# Substitutions in a minibinder against ferrous iron transport protein A

The target is ferrous iron transport protein A from Clostridia.

Target sequence: MTDTILPLSQLPNGAAGTIKYLTAQGQVRRHLLDLGLVAGSRIESIRRSPAGDPTAFNIRGAIIALRNEDADQIFITIDKTMEGKNECHR

Starting binder sequence: SRYRAERIEIAIGNLTPAQRRIAREALRVLRRVLRDVDVRAWVEIDGRGIFIFLESPDGYAAAVVVDINRPFDADEFVARLNRQLDRLYDN

Predicted starting complex, target first:
């Protein structure tokens, strides 16, 4: 009850969260799931592109890029222990 | 071929001499790999890393991050770049 669910596109740089669900359907949903964007997975926001879009994320050690239109279809809770910083962990 | 102009944009922050050497090596390899590939690239480099964003003409995106504080491994970097490029063109 105390955890707020928000779109992945709103995860601040350096912050991490846990994926709760996706609203994407069809082939878009399959693509996102293939990237490891499944419920229960931890995801960290690394850096927004200098062009303004996309944003790079770390999902269980893999680096992926998602545009806002895709990240808006992924919903997360933000981790209470915000130990992540605006750093590369690879 | 005319769509190849200005395909790689680079922004570099403050770096130590060791980080600058790693950045130069990474950029040289990146330019070589992207020479004949139809993608746009945006690169941001600072003391936290080398952040590379790739975009296909159809708008698909990928990213590669290089640790600027560890010895540069060109073969691994090329492998990662090629894997990301394959994914951009296989969708």
């Amino acid at each position: 009850m105390t955890d707020t669910i928000l779109p992945l596109s709103q995860l601040p740089n350096g912050a991490a969260g846990t994926i709760k669900y996706l609203t994407a359907q069809g082939q878009v949903r399959r693509h996102l799931l293939d990237l490891g964007l499944v419920a229960g997975s931890r995801i960290e926001s690394i850096r927004r592109s200098p062009a303004g879009d996309p944003t790079a994320f770390n999902i269980r050690g893999a680096i992926i890029a998602l545009r806002n239109e895709d990240a808006d279809q992924i919903f997360i809770t933000i981790d209470k222990t915000m130990e992540g910083k605006n750093e590369c962990h690879r | 071929s005319r769509y190849r102009a200005e395909r790689i944009e680079i922004a570099i922050g403050n770096l130590t001499p060791a980080q600058r050497r790693i950045a130069r090596e990474a950029l040289r390899v990146l330019r070589r790999v992207l020479r004949d590939v139809d993608v746009r690239a945006w690169v941001e480099i600072d003391g936290r890393g080398i952040f590379i964003f790739l975009e296909s003409p159809d708008g698909y995106a990928a990213a590669v991050v290089v640790d600027i504080n560890r010895p540069f491994d060109a073969d691994e970097f090329v492998a990662r770049l090629n894997r990301q490029l394959d994914r951009l063109y296989d969708n």

All structures here are modeled, and the effects on binding are estimates that no experiment has tested.

## Trial 1: F51R/A63V

Problem: Binder F51 lies against target I46 and R47, while binder A63 grazes target A56, I63, I64 and A65. What does F51R/A63V do?

Solution: Predicted binding is much weaker, so the starting design remains the baseline. The variant has no reliable placement on the target. Arginine may be repelled by target R47, and valine may crowd the interface.

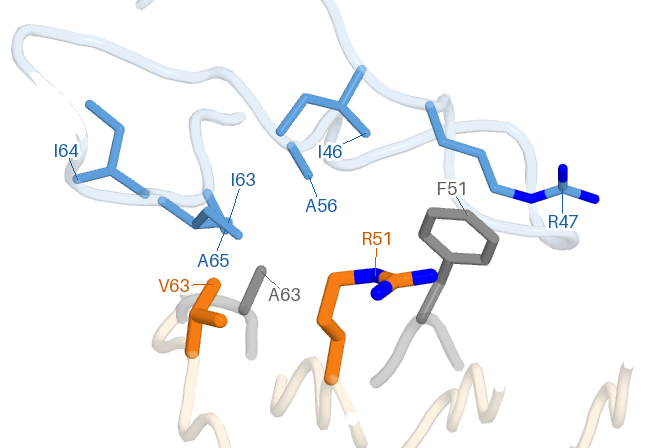
Binder F51R/A63V near target I46, R47, A56 and I63 to A65, with old side chains gray, new ones orange and target residues blue. Throughout, dashed lines are the polar contacts of just the one model drawn; the text goes by what most predictions agree on, which may be fewer bonds.

## Trial 2: R2K/A61P

Problem: Binder R2, in a loop, has no lasting target contact, and A61, on strand 4, touches target P54. How does R2K/A61P fare?

Solution: The pair is predicted to stabilize the complex and enters the baseline. Binder P61 keeps target P54 and adds A65 and R67, while K2 stays uninvolved. Proline's ring plausibly supplies extra packing surface, although neither substitution is tested alone.

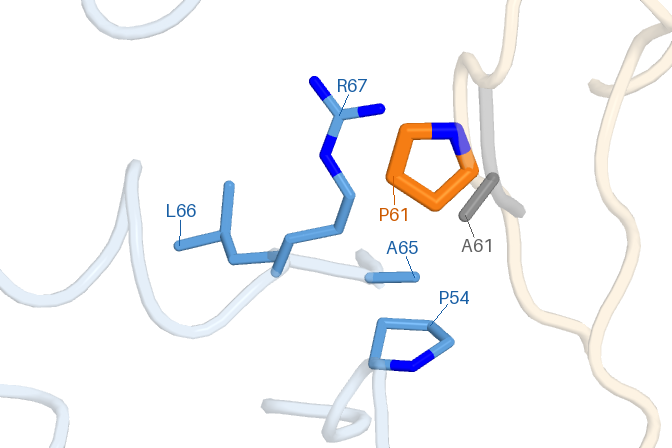
Binder A61P beside target P54, A65, L66 and R67.

## Trial 3: R48Y/F51G

Problem: Binder loop residue R48 sits near the like charge of target R47, and binder F51, on strand 3, covers target I46 and R47. Does R48Y/F51G help or hurt?

Solution: It is expected to hurt greatly and is dropped. Binder Y48 finds no steady partner, and G51 only brushes target R47. Losing the aromatic ring probably outweighs any relief of charge repulsion.

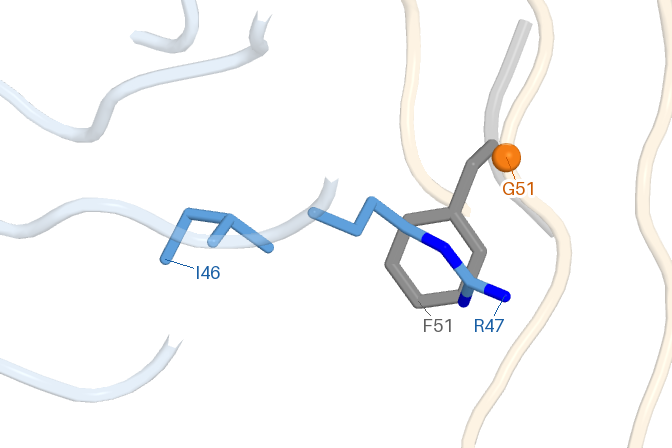
Binder F51G beside target I46 and R47.

## Trial 4: F53L/G59P

Problem: Binder F53, on strand 3, contacts target R47, S49, P50 and A56. The backbone of binder G59 hydrogen-bonds to target R67. What follows from F53L/G59P?

Solution: Predicted binding is sharply reduced, and the baseline stands. The bound arrangement is uncertain. Leucine may cover less surface than the flat ring, and proline, which restricts the backbone and lacks an amide hydrogen, could disrupt the hydrogen bond.

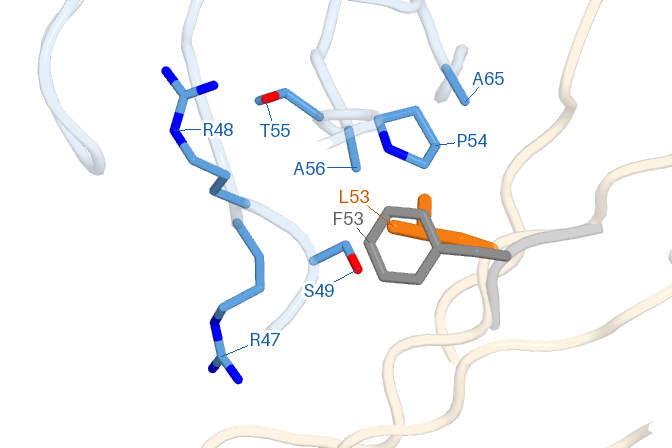
Binder F53L among target R47 to S49, P54 to A56, and A65.

## Trial 5: F53I/P61V/A62M

Problem: Binder F53 rests on target R47, S49, P50 and A56, and binder P61 on target P54, A65 and R67. Binder A62 skims target A65. How does F53I/P61V/A62M compare?

Solution: It is predicted to destabilize the complex severely and is discarded. No dependable binding mode emerges. Exchanging two rings for branched side chains may spoil the fit, though methionine's bulk could also contribute.

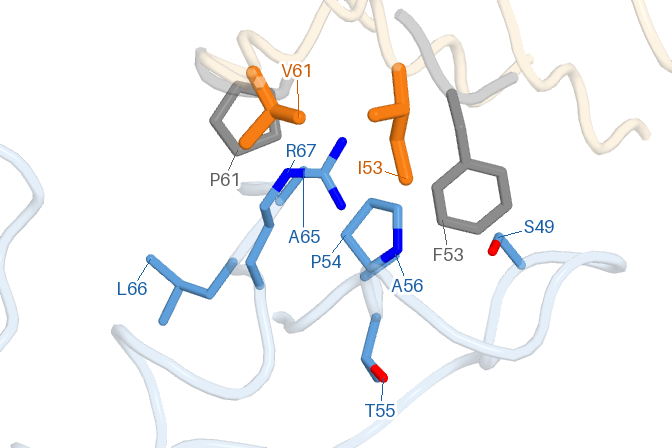
Binder F53I/P61V near target S49, P54 to A56, and A65 to R67.

## Trial 6: D46I/V65F

Problem: Binder D46, on strand 2, forms a salt bridge with target R47, and binder V65, on strand 4, meets target I63. What is expected of D46I/V65F?

Solution: Predicted binding is far weaker, so neither is kept. The model cannot place this variant with confidence. Isoleucine cannot form the salt bridge, and phenylalanine may be too large for valine's space.

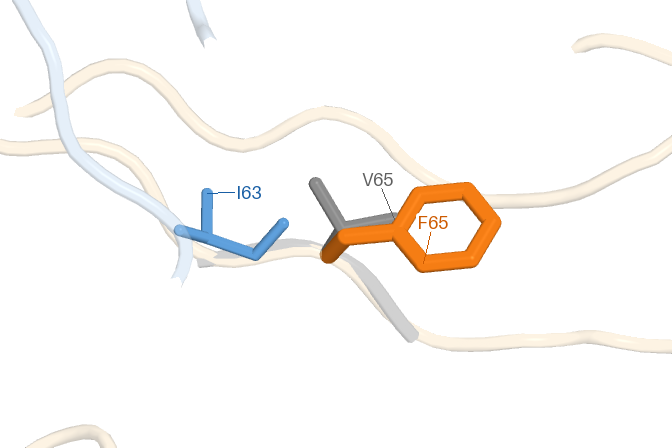
Binder V65F beside target I63, with the variant overlaid on the baseline's pose.

## Trial 7: F51Q/P61A/A62L

Problem: Binder F51 contacts target I46 and R47, binder P61 contacts target P54, A65 and R67, and binder A62 just reaches target A65. What does F51Q/P61A/A62L do?

Solution: The set is expected to hurt badly, leaving the baseline in place. Its contacts cannot be assigned reliably. A polar glutamine and a smaller alanine probably give up packing at two sites, while leucine's share is unknown.

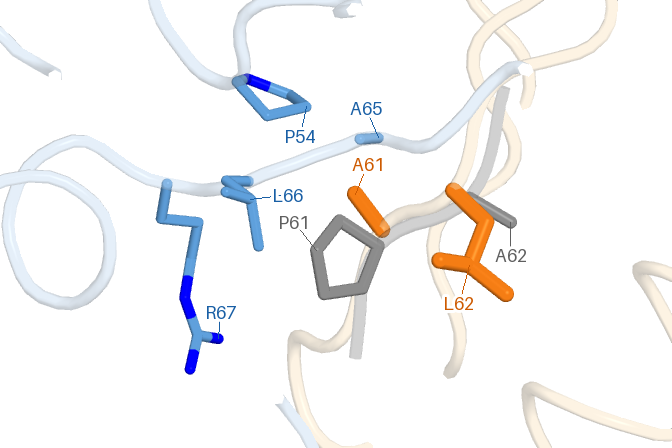
Binder P61A/A62L overlaid on the baseline's pose, near target P54 and A65 to R67.

## Trial 8: W42F/A63I/N91Q

Problem: Binder W42 leans on target A51. Binder A63 lightly touches target A56 and I63 to A65, and binder N91 grazes target H31. How does W42F/A63I/N91Q fare?

Solution: Predicted binding is reduced, and the set is dropped. Binder F42 retains target A51, the new isoleucine presses on target I63 to A65, and Q91 has no steady contact. Binder Y60 and P61 gain target H31 and L66 respectively, but binder F53 loses target R47. The added contacts may reflect a shifted fit rather than a better one.

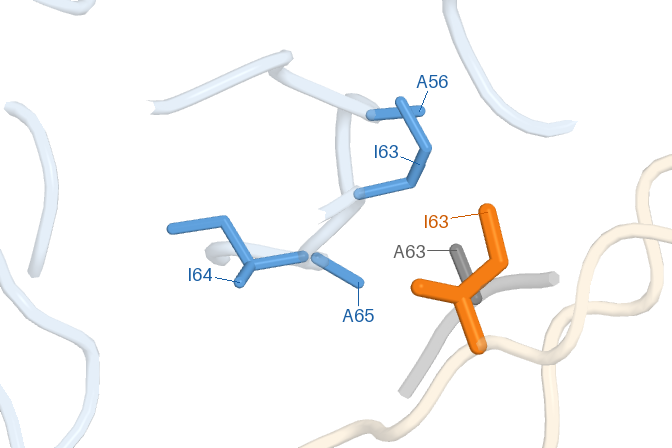
Binder A63I facing target A56, I63, I64 and A65.

## Trial 9: D46E/F53M/A62N

Problem: Binder D46 pairs with target R47, binder F53 covers target R47, S49, P50 and A56, and binder A62 brushes target A65. What happens with D46E/F53M/A62N?

Solution: A large destabilization is predicted, so the baseline holds. The modeled placement is unreliable. Glutamate keeps the charge and methionine stays nonpolar, suggesting that reach and shape matter, but asparagine could also be responsible.

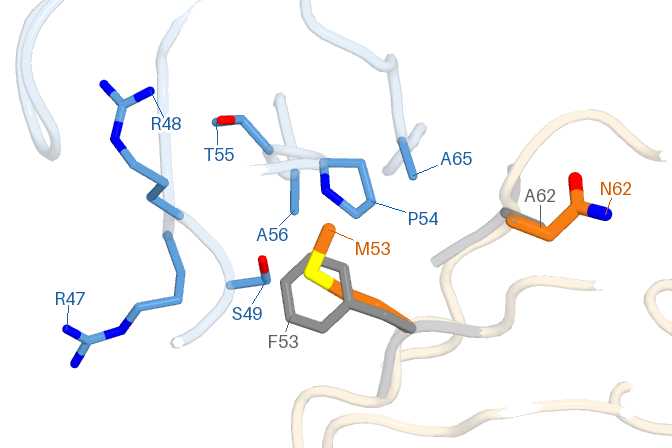
Binder F53M/A62N near target R47 to S49, P54 to A56, and A65.

## Trial 10: K2P/W42D

Problem: Binder K2 has no persistent target contact, and W42, on strand 2, rests against target A51. Does K2P/W42D help or hurt?

Solution: It is expected to help, and both substitutions join the baseline. Binder P2 makes no steady contact, and D42 only skims target S49, P50 and A51. The large aromatic group appears dispensable, but these contacts do not explain the gain.

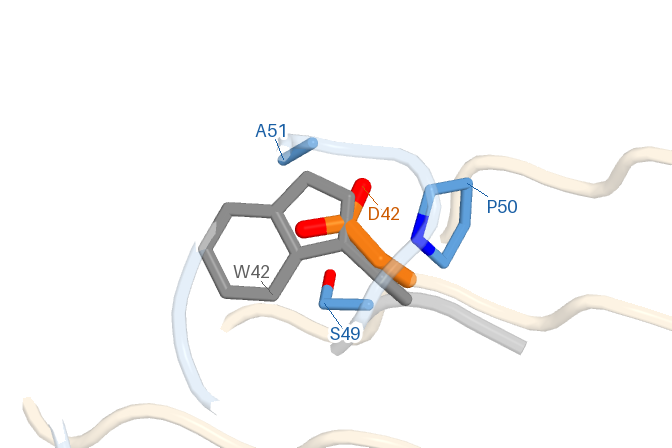
Binder W42D beside target S49, P50 and A51.

## Trial 11: D46W/E55W

Problem: Binder D46 and E55 form salt bridges with target R47 and R67 respectively. What does D46W/E55W do?

Solution: Predicted binding is greatly reduced, and the pair is set aside. No convincing complex is modeled. Two bulky, neutral rings probably cannot make up for the lost attraction to the arginines.

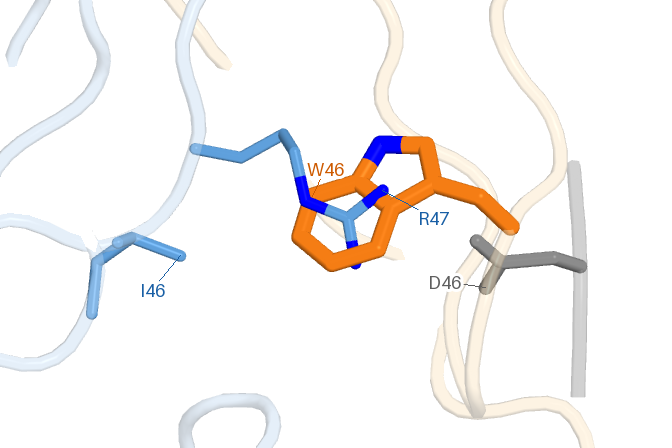
Binder D46W near target I46 and R47, with the variant superimposed on the baseline's pose.

## Trial 12: D42F/E44I/E55K

Problem: Binder D42 grazes target S49 to A51. Binder E44 forms a salt bridge with target R47 and touches P50, while binder E55 pairs with target R67. How does D42F/E44I/E55K compare?

Solution: It is predicted to destabilize the complex strongly and is not retained. The binder's position becomes uncertain. Three negative charges disappear, and lysine facing target R67 is a plausible source of repulsion, though its effect is not isolated.

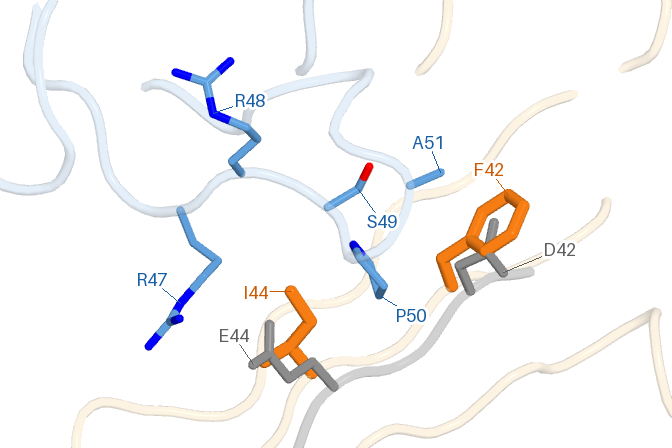
Binder D42F/E44I along target R47 to A51.

## Trial 13: A63I/Q84M

Problem: Binder A63 sits lightly against target A56 and I63 to A65, and binder Q84, on helix 2, just reaches target I63. What follows from A63I/Q84M?

Solution: Predicted binding is much weaker, so the baseline stays. The new isoleucine lies against target I63 to A65, binder E44 gains packing with target R47, and binder M84 has no lasting contact. The contacts do not account for the loss, though isoleucine might crowd a close approach between strands.

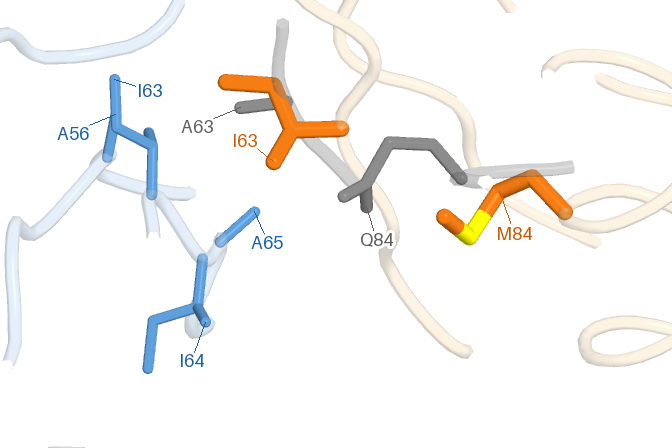
Binder A63I/Q84M with target A56, I63, I64 and A65.

## Trial 14: E6G/I10V/E44L

Problem: Binder E6, in a loop, and I10, on strand 1, lack steady target contacts. Binder E44, on strand 2, pairs with target R47 and touches P50. What is expected of E6G/I10V/E44L?

Solution: Predicted binding is improved, and all three enter the baseline. Binder L44 nestles against target R47 and P50, while G6 and V10 remain uninvolved. Nonpolar packing against arginine's carbon chain and proline's ring may more than replace the salt bridge, although the other substitutions could act indirectly.

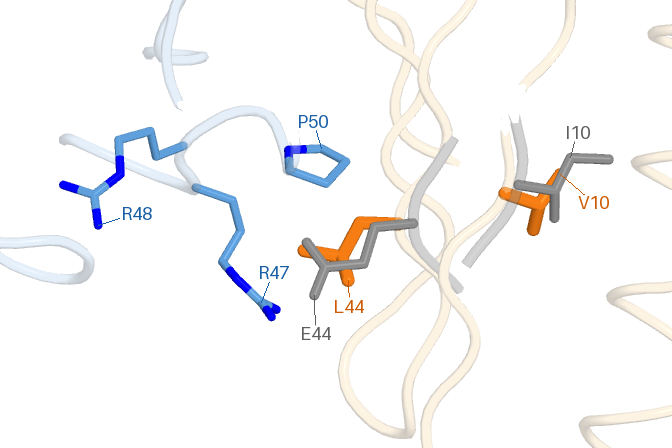
Binder I10V/E44L with target R47, R48 and P50.

## Trial 15: F51E/V65L

Problem: Binder F51 lies over target I46 and R47, and binder V65 touches target I63. How does F51E/V65L fare?

Solution: The pair is expected to hurt severely and is dropped. No trustworthy bound structure results. Glutamate could in principle pair with target R47, but that probably cannot replace the ring's packing, and leucine may also fit poorly.

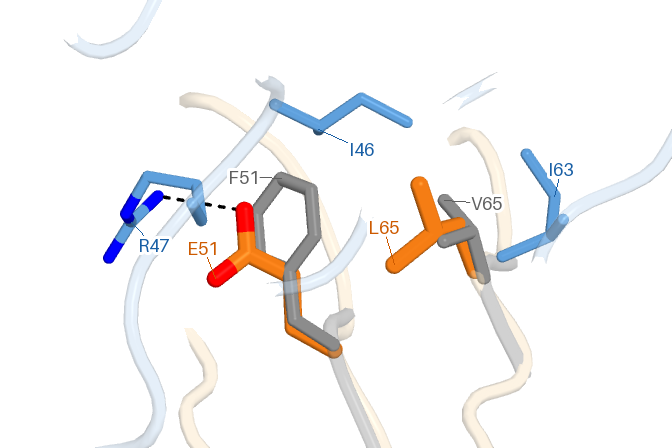
Binder F51E/V65L near target I46, R47 and I63.

## Trial 16: P61Q/A63I

Problem: Binder P61 contacts target P54, A65 and R67, while binder A63 skims target A56 and I63 to A65. What does P61Q/A63I do?

Solution: Predicted binding is far weaker, and the baseline is kept. Binder Q61 holds target P54 and R67 but loses A65, while isoleucine presses on the residues alanine skims. Binder A11 gains target P50, and binder F53 loses a contact with target R48. Extra bulk on strand 4 may again shift the fit.

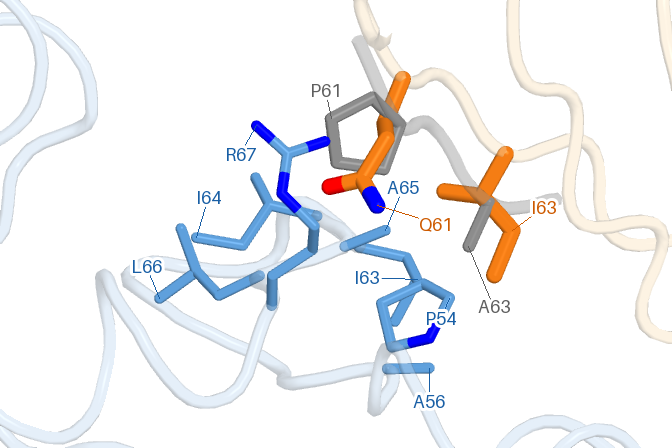
Binder P61Q/A63I beside target P54, A56 and I63 to R67.

## Trial 17: D42N/D46A

Problem: In the current baseline, binder D42 rests on target P50, and binder D46 forms its salt bridge with target R47. Does D42N/D46A help or hurt?

Solution: It is expected to hurt and is not adopted. Binder N42 only brushes target S49 to A51, and A46 has no steady partner, although binder A11 and Y60 gain target P50 and H31 respectively. The missing salt bridge is a likely cause, but D42N may contribute.

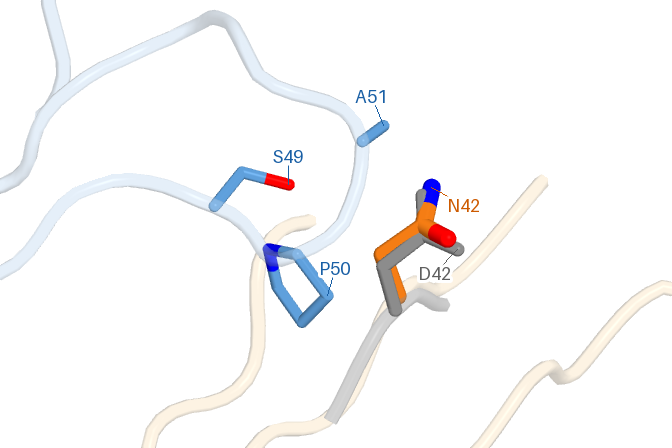
Binder D42N beside target S49, P50 and A51.

## The resulting design and what the target wants

The best design comes from trial 14, and its predicted binding is much stronger than that of the starting design. It carries R2P/E6G/I10V/W42D/E44L/A61P, and its interface is modeled with confidence.

Final binder sequence: SPYRAGRIEVAIGNLTPAQRRIAREALRVLRRVLRDVDVRADVLIDGRGIFIFLESPDGYPAAVVVDINRPFDADEFVARLNRQLDRLYDN

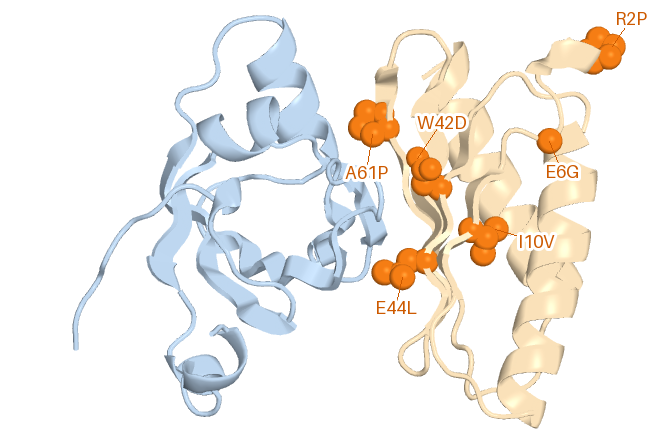
The whole final complex, with the target pale blue, the binder pale orange and side chains that differ from the start as orange spheres.

The predictions favor a binder sheet that combines nonpolar packing with acidic partners for two target arginines. Aromatic binder F51 covers target I46 and R47, and binder F53 spans target R47 to P50 and P54 to A56. Binder D46 and E55 pair with target R47 and R67 respectively, and the backbone of binder G59 also hydrogen-bonds to target R67.

Around these, the favored design uses modest nonpolar side chains: binder L44 against target R47 and P50, binder P61 against target P54, A65 and R67, and binder V65 against target I63. A small aspartate suffices at binder position 42.

The predictions disfavor variants that replace either phenylalanine, alter D46 or E55, give up P61, or enlarge binder positions 62, 63 or 65, even when contacts are added. Because every trial combines substitutions, each preference for a single position remains an inference.